The target was a bacterial anti-sigma factor antagonist, possibly just one domain of the protein. The site combined a helical face with the strands beside it, offering hydrophobic side chains alongside arginines and aspartates.

Target sequence: MSLSIHIDPLEDHWVLKLDGGLDYSECASFRMTVDRVLRDAPPSTIIDLTGVDYLDSSGLGLLLSLSKEYGATGGRLVLVTNEVVDNILELTRLSSIFSTAPGVEEARQMLADTARL

The starting binder, an antibody Fv: VH: EVKLLESGPGLVQPSQTLSLTCTVSGFSLSSYDLSWVRQPPGKGLEWIAAINPFGRTYYNSALKSRLSINRDTSKSQVFLKMNSLQTEDTAIYFCTRGSYPEALDYWGPGTMVTVSS VL: DIQMTQSPPSLSASLGDKVTITCQASQDVNIFLAWYQQKPGKAPRQLIRYADRLDLGTPSRFSGSGSGRDFSFSISNVASEDIASYYCLQDFNGYTFGAGTKLEIK

Predicted starting complex, target first:
Amino acid sequence: MSLSIHIDPLEDHWVLKLDGGLDYSECASFRMTVDRVLRDAPPSTIIDLTGVDYLDSSGLGLLLSLSKEYGATGGRLVLVTNEVVDNILELTRLSSIFSTAPGVEEARQMLADTARL
Amino acid sequence: EVKLLESGPGLVQPSQTLSLTCTVSGFSLSSYDLSWVRQPPGKGLEWIAAINPFGRTYYNSALKSRLSINRDTSKSQVFLKMNSLQTEDTAIYFCTRGSYPEALDYWGPGTMVTVSS
Amino acid sequence: DIQMTQSPPSLSASLGDKVTITCQASQDVNIFLAWYQQKPGKAPRQLIRYADRLDLGTPSRFSGSGSGRDFSFSISNVASEDIASYYCLQDFNGYTFGAGTKLEIK
Repeated sequence: MSLSIHIDPLEDHWVLKLDGGLDYSECASFRMTVDRVLRDAPPSTIIDLTGVDYLDSSGLGLLLSLSKEYGATGGRLVLVTNEVVDNILELTRLSSIFSTAPGVEEARQMLADTARL
Repeated sequence: EVKLLESGPGLVQPSQTLSLTCTVSGFSLSSYDLSWVRQPPGKGLEWIAAINPFGRTYYNSALKSRLSINRDTSKSQVFLKMNSLQTEDTAIYFCTRGSYPEALDYWGPGTMVTVSS
Repeated sequence: DIQMTQSPPSLSASLGDKVTITCQASQDVNIFLAWYQQKPGKAPRQLIRYADRLDLGTPSRFSGSGSGRDFSFSISNVASEDIASYYCLQDFNGYTFGAGTKLEIK
């Protein structure tokens, strides 16, 4: 499995678009990239998983770790999901743990709404 | 106004230890990285070491065995020591500020260090 | 360690030209590449971060592009104040400068 990661560092948030598989072999590379993003301390990050066709327990564990790190800093993490990712989150009983959206624009709206609160 | 100013011995002999101080104003060392970068006469830039807002240190791997970086946040100072000086260590030494630990956005004027017997 | 190969080592341009400098990383650094300008006798100045984002105060005739391993920096409409050496810096993992490019105006 291979994974490509496109980063768009916007003013109020960053968007990380993943394409391919997020499995054990890719988790170290993805972790390094996210650690580098977190060093710039964006207030919020959208992880666009619509291009992800495979996600295993290693990938899920990494996403959970990132959600915890954002929560600890008062920032937000929103996952943009596809049907494959949604099904995996439901089967693993993690769908209520993550903030999810069907698209990047919906994710941006969720972040804007939360900033007003 | 952000300012950085290097100070050091100017002339040192081979095998001695270099001690440099960077004094900063206009920002807190608890909020920004501080890096040292050197430039031999007529040559390019070489990053040497950094210390982040939490006091964690990072070193150029080729030089790591000879380097030590420390700080005193209450005096707004960062210190660089380099052991076992050689003539190849002759350079202008800059201190520079990073936004943890990526960009080097403000630079001091540099201090010349000549290693000669 | 990540190596940065910058080219060309020097270039000569006429006023109003467009010039391009490249950097290649030995491994994937994603967008974490910056460009610096150093005028003679001065400290370097950051022009671009995240490969293509101009820092505040950087003239719009400067641009950057690329991601991963291959990066470009361009100056359109070269002016006399652009006489300087230019450096890329990767800061994805550790810090590595390119060897530099000296720009001269003929």

Numbering runs sequentially along each chain, not by an antibody scheme, and residues without a VH or VL label belong to the target. Every structure and binding effect described here was a computational prediction, not a measurement.

In the starting model, VL made the main contacts. VL N30, VL I31 and VL F32 of CDR-L1 gathered around I7. In CDR-L2, VL Y50 and VL R53 lay against P9, with VL R53 also forming a salt bridge to D8. VL D91, VL F92 and VL N93 of CDR-L3 faced the helix carrying M32, T33, R36 and R39. This design was the first running best.

## Round 1: VL D91Y

VL D91Y replaced a CDR-L3 aspartate that formed a salt bridge with R36 and hydrogen-bonded through its backbone to R36 and R39. Relative to the running best, the change was predicted to be highly detrimental to binding. The variant could not be placed on the target with confidence. Tyrosine probably failed because it put a bulky, neutral ring where the arginine had had a compact negative partner.

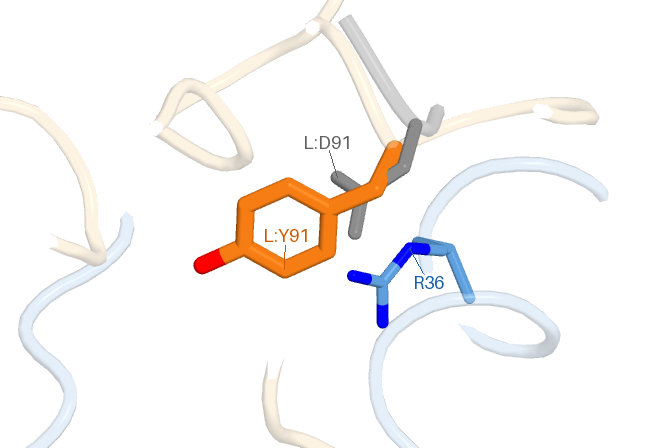
VL D91Y laid onto the earlier pose near R36, with the old side chain gray, the new one orange and target residues blue. Each close-up shows one of several predicted models, with close polar atoms joined by dashes; the description keeps to bonds found in a majority of the models.

## Round 2: VL F92Y

VL F92Y added a hydroxyl to the neighboring ring, which rested against M32, T33 and R36. According to the structural model, it greatly decreased binding. No reliable pose emerged, so the cause was uncertain, but the hydroxyl may have lacked room or a hydrogen-bonding partner against the helix.

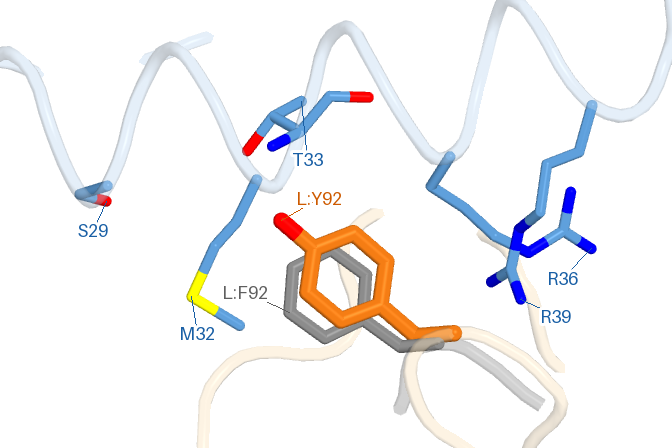
VL F92Y laid onto the earlier pose, with S29, M32, T33, R36 and R39.

## Round 3: VL Y50P

VL Y50P changed the CDR-L2 tyrosine that lay against P9 and W14 and hydrogen-bonded to D40. With proline in place, the target was predicted to be engaged far worse than by the running best. The model settled on no trustworthy arrangement. Proline likely could not cover the same surface, and it may also have strained the loop.

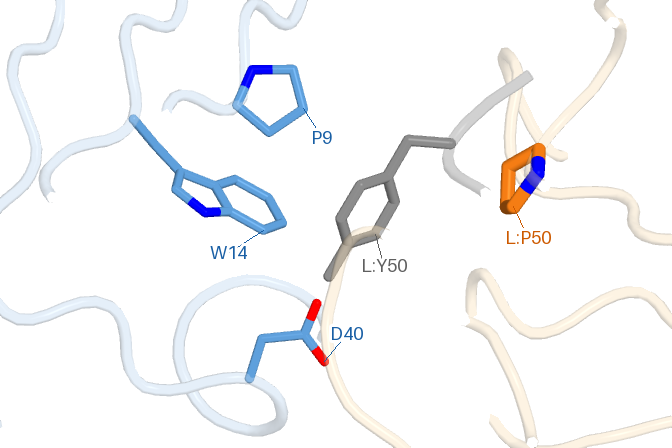
VL Y50P with P9, W14 and D40.

## Round 4: VL Y50V

VL Y50V put a small, branched hydrophobe in place of the same tyrosine, the partner of P9, W14 and D40. The predicted interaction suffered badly, and again the placement was uncertain. Hydrophobic character alone was apparently insufficient, perhaps because valine lacks the reach and flat face of a ring.

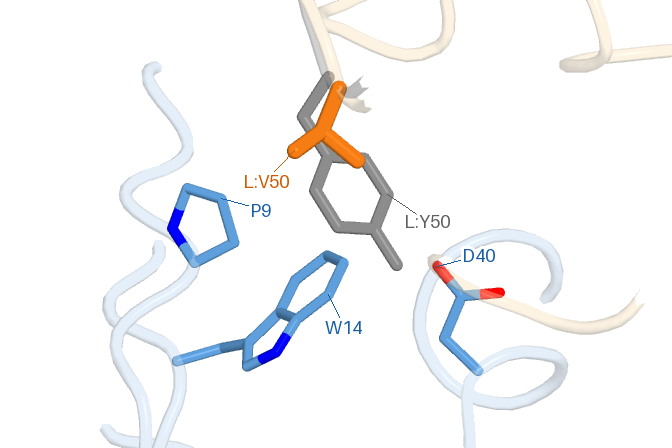
VL Y50V laid onto the earlier pose, with P9, W14 and D40.

## Round 5: VL F32G

VL F32G removed the CDR-L1 side chain that touched I7, W14 and R36. Compared with the running best, this was expected to be very harmful to binding. No dependable complex was obtained. The phenyl ring had spanned the strands and the helix, so glycine presumably left a hole in the middle of the interface.

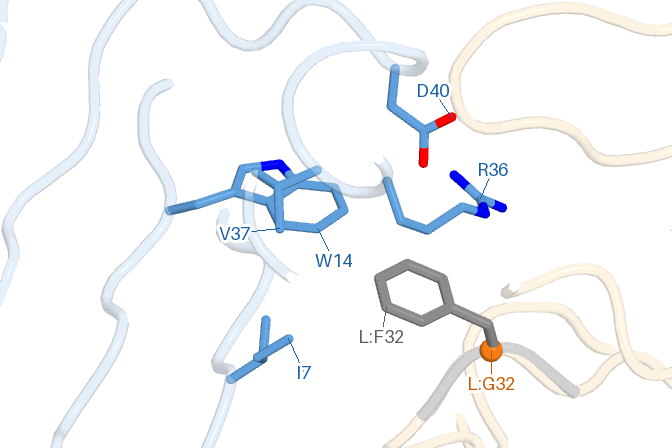
VL F32G laid onto the earlier pose, with I7, W14, R36, V37 and D40.

## Round 6: VL Y50F

VL Y50F took the hydroxyl off the tyrosine that contacted P9, W14 and D40. In the structural model, binding was essentially unaffected, and the running best stayed as it was.

Phenylalanine kept the contacts with P9 and W14 but lost the hydrogen bond to D40. The Fv repositioned, bringing VH F54 against T73, VH Y58 against R39, and VH D33 near the like-charged D40. The ring seemed to matter more than the hydroxyl, although the new VH contacts may have offset some loss.

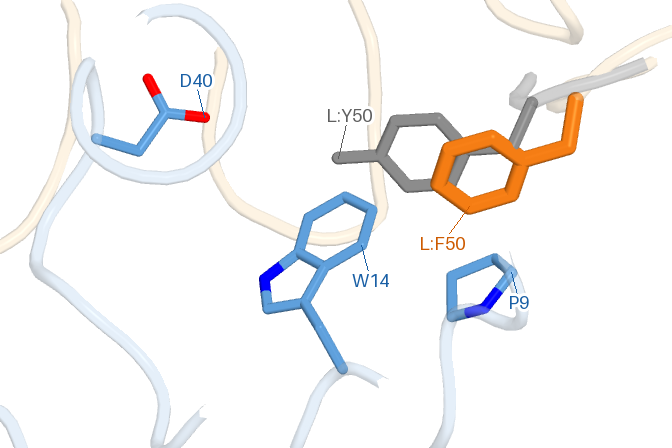
VL Y50F with P9, W14 and D40.

## Round 7: VL F92L

VL F92L swapped the ring lying on M32, T33 and R36 for an aliphatic side chain. With leucine in place, the target was predicted to be engaged about as well as by the running best, and the change was not kept. Leucine still reached M32 and R36, though not T33. Together with round 2, this suggested that the position needed a nonpolar group no longer than phenylalanine, aromatic or not.

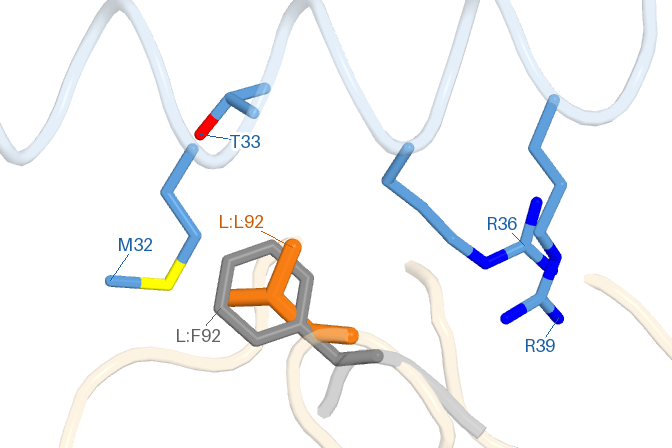
VL F92L with M32, T33, R36 and R39.

## Round 8: VL F32Q

VL F32Q introduced a polar amide where the ring had met I7, W14 and R36. The computed interaction suffered severely, leaving no convincing pose. Glutamine has length, but it was probably too flexible and polar to replace a flat hydrophobic surface beside isoleucine and tryptophan.

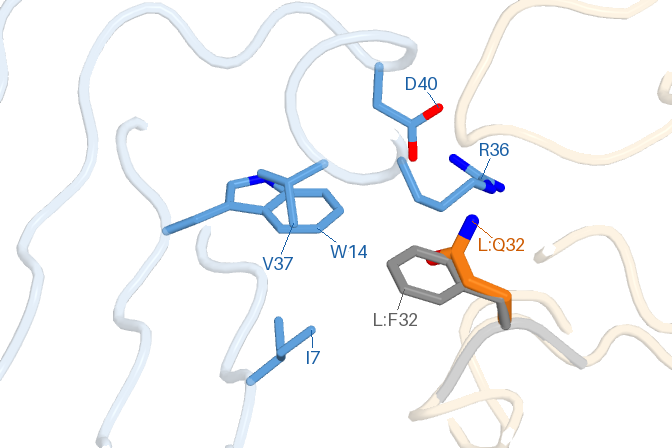
VL F32Q laid onto the earlier pose, with I7, W14, R36, V37 and D40.

## Round 9: VH Y100P

VH Y100P altered a CDR-H3 tyrosine that only grazed R39 and D40. Relative to the running best, it was predicted to be highly beneficial for binding, and the variant became the new running best.

Proline brushed the same residues just as lightly, so the contacts did not explain the gain. Because proline restricts its own backbone, it may have held CDR-H3 in a suitable shape. Shedding a bulky ring at the rim might also have helped.

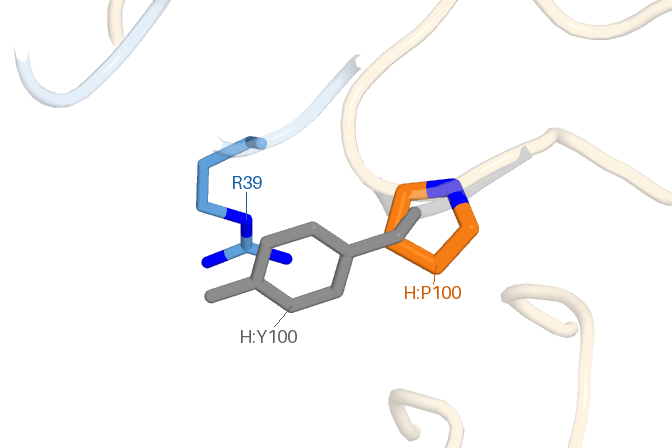
VH Y100P with R39.

## Round 10: VH A103G

VH A103G, made on the design now carrying VH P100, trimmed a CDR-H3 alanine that had no consistent contact with the target. According to the structural model, it left binding about the same, and it was not carried forward. Glycine made no lasting contact either, so the methyl group appeared dispensable.

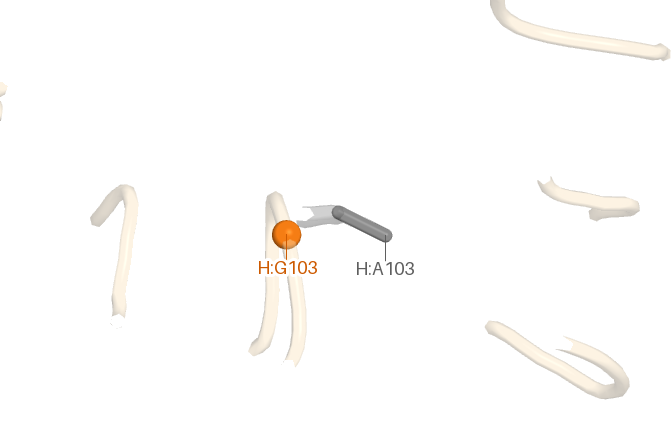
VH A103G, with no target residue close enough to be drawn.

## Round 11: VL I31Y

VL I31Y enlarged a CDR-L1 residue that sat against I7 and P9. With tyrosine in place, predicted engagement was far worse than for the running best. The model gave no secure placement. Isoleucine may have fitted closely against the strand, leaving too little space for a long aromatic side chain.

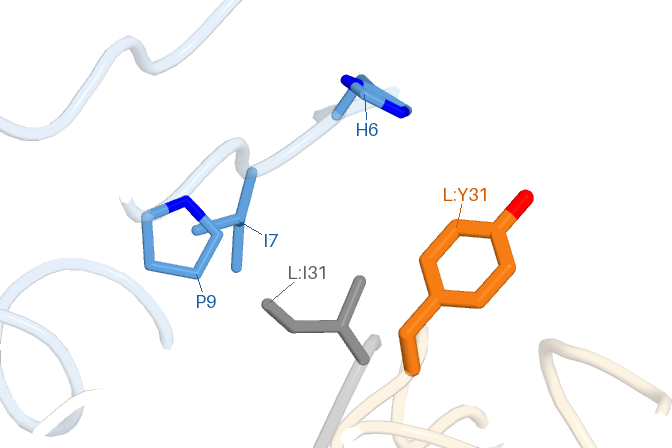
VL I31Y with H6, I7 and P9.

## Round 12: VH P100E

VH P100E exchanged the recently added proline, at the fringe of R39 and D40, for an acid. The modelled interaction suffered greatly, so proline stayed. Glutamate made only glancing contact with R39, D40 and A41, and formed no salt bridge with the arginine. Losing proline's rigidity was a plausible cause, as was placing negative charge near D40.

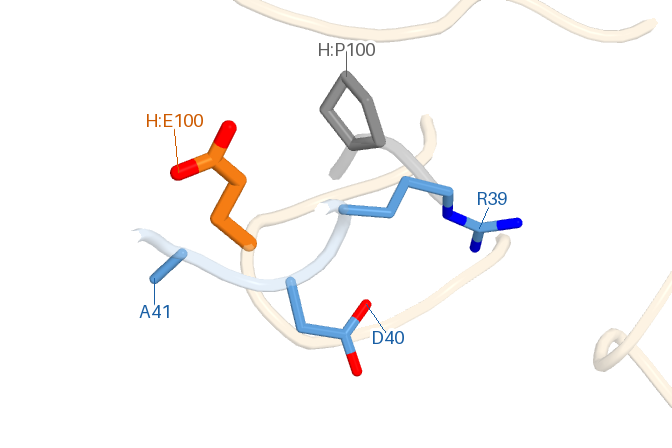
VH P100E with R39, D40 and A41, the old binder laid onto the new pose.

## Round 13: VH D33G

VH D33G removed a CDR-H1 aspartate that made only marginal contact with R39. Against the running best, the change was predicted to be strongly detrimental. Glycine had no persistent target contact, and VL R49 now lay near the like-charged R36. The direct contact seemed too slight to explain so large a drop. The aspartate may have balanced nearby positive charge or supported the loop's shape.

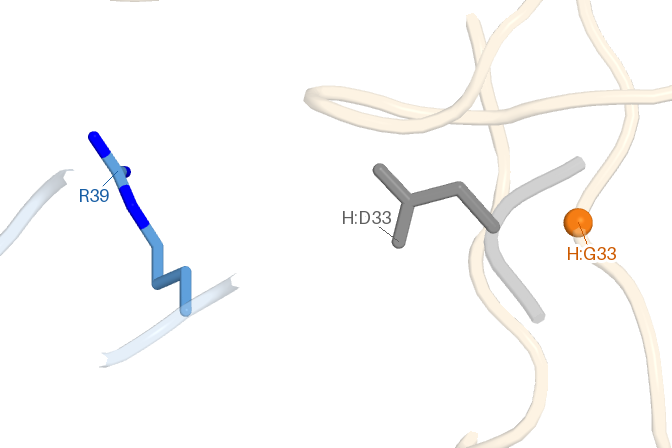
VH D33G with R39.

## Round 14: VL F32Y

VL F32Y added a hydroxyl to the ring sitting among I7, W14 and R36. The structural model indicated a large decrease in binding and could not position the variant reliably. Aromaticity was evidently not enough. The space may have been too snug for an extra polar atom.

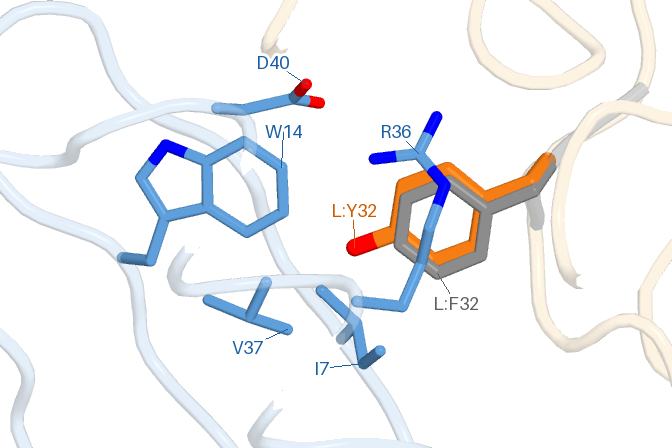
VL F32Y laid onto the earlier pose, with I7, W14, R36, V37 and D40.

## Round 15: VL Y50S

VL Y50S replaced the tyrosine touching P9, W14 and D40 with a much shorter hydroxyl-bearing residue. With serine in place, the target was predicted to be engaged much less well than by the running best.

Serine held no regular contact with the target, and the Fv moved. VH N52 hydrogen-bonded to the R39 backbone, VH F54 met A41, and VH D33 approached the like-charged D40. Of the replacements tried at VL 50, only phenylalanine had held up, pointing to the ring as the useful feature.

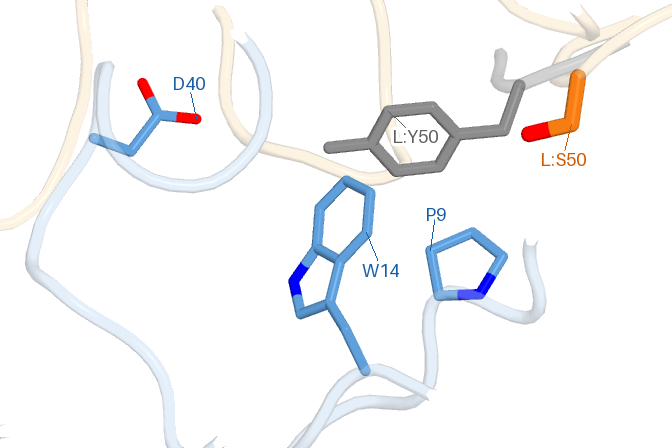
VL Y50S with P9, W14 and D40.

## Round 16: VL F32L

VL F32L substituted leucine for the ring that linked I7, W14 and R36. The predicted interaction suffered clearly, though not drastically.

Leucine retained only R36. In an altered pose, VL Y50 lost both its W14 contact and its hydrogen bond to D40. VH N52 bonded to the R39 backbone, VH P53 touched A41, and VH D33 came close to D40. A nonpolar side chain apparently preserved part of the fit, but only phenylalanine had bridged helix and strands.

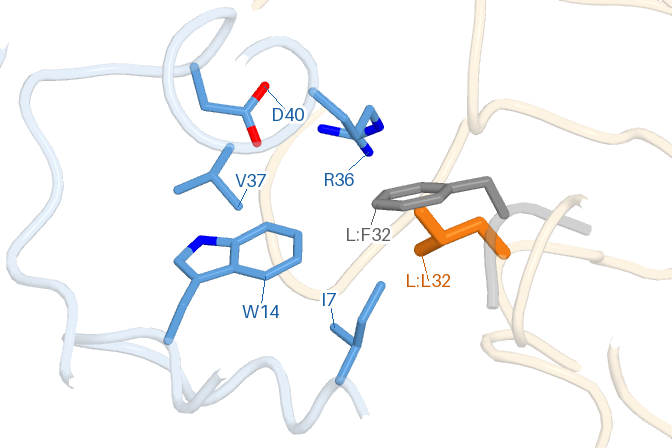
VL F32L with I7, W14, R36, V37 and D40.

## Round 17: VH P53K

VH P53K changed a CDR-H2 proline that had no sustained contact with the target in the running best. The change was predicted to be plainly beneficial for binding, and it joined VH Y100P in a new running best. Lysine made no stable contact either, so the contacts offered no explanation. An effect on loop conformation or longer-range electrostatics was possible.

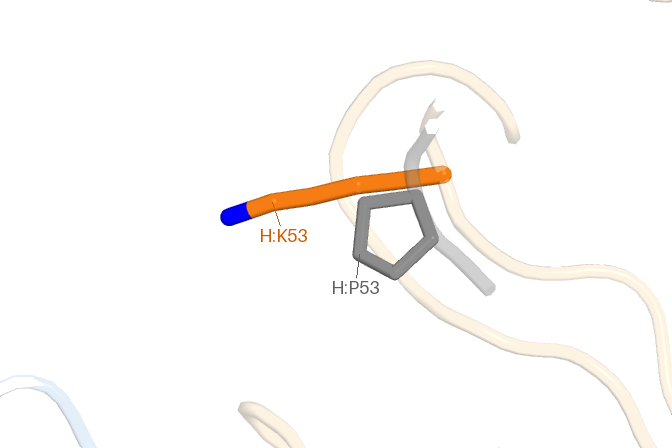
VH P53K, with no target residue near enough to be shown.

## Round 18: VL N30F

VL N30F replaced a CDR-L1 asparagine that hydrogen-bonded to the I5 backbone and leaned on I7. According to the structural model, it clearly decreased binding and was not kept.

Phenylalanine contacted I5, I7 and T33, and VH P100 settled against R39. However, the hydrogen bond to I5 was gone, as was the one from the VL D91 backbone to R39. The added packing apparently did not repay those polar losses.

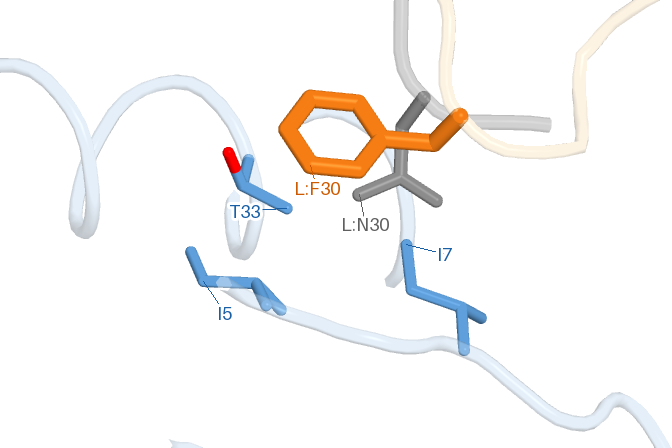
VL N30F with I5, I7 and T33.

## What this target wants from a binder

The overall best carried VH Y100P and VH P53K. It was predicted to bind far better than the start, with a confidently modelled interface that retained the original VL contacts.

Final sequence: VH: EVKLLESGPGLVQPSQTLSLTCTVSGFSLSSYDLSWVRQPPGKGLEWIAAINKFGRTYYNSALKSRLSINRDTSKSQVFLKMNSLQTEDTAIYFCTRGSPPEALDYWGPGTMVTVSS VL: DIQMTQSPPSLSASLGDKVTITCQASQDVNIFLAWYQQKPGKAPRQLIRYADRLDLGTPSRFSGSGSGRDFSFSISNVASEDIASYYCLQDFNGYTFGAGTKLEIK

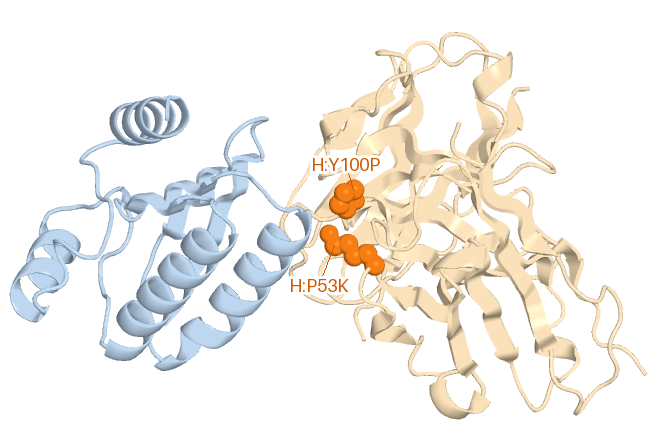
The whole final complex, with the target pale blue, the binder pale orange and the side chains that differ from the start as orange spheres.

The predictions favored an interface carried by VL. They called for phenylalanine at VL 32 between I7, W14 and R36, and tyrosine or phenylalanine at VL 50 against P9 and W14. VL 92 took phenylalanine or leucine against M32 and R36, while VL 31 preferred isoleucine to tyrosine. Around this packing, the favored polar partners were VL D91 for R36 and VL N30 for the I5 backbone. VL R53, paired with D8, and VL N93, touching M32, also contributed contacts but were never varied.

In VH, the predictions favored proline at 100, lysine at 53 and aspartate at 33, despite little or no direct contact. The changes to avoid were tyrosine at VL 31, 32, 91 or 92, smaller or polar replacements for VL F32, and loss of the ring at VL 50. The models also disfavored phenylalanine at VL 30, glutamate at VH 100 and glycine at VH 33.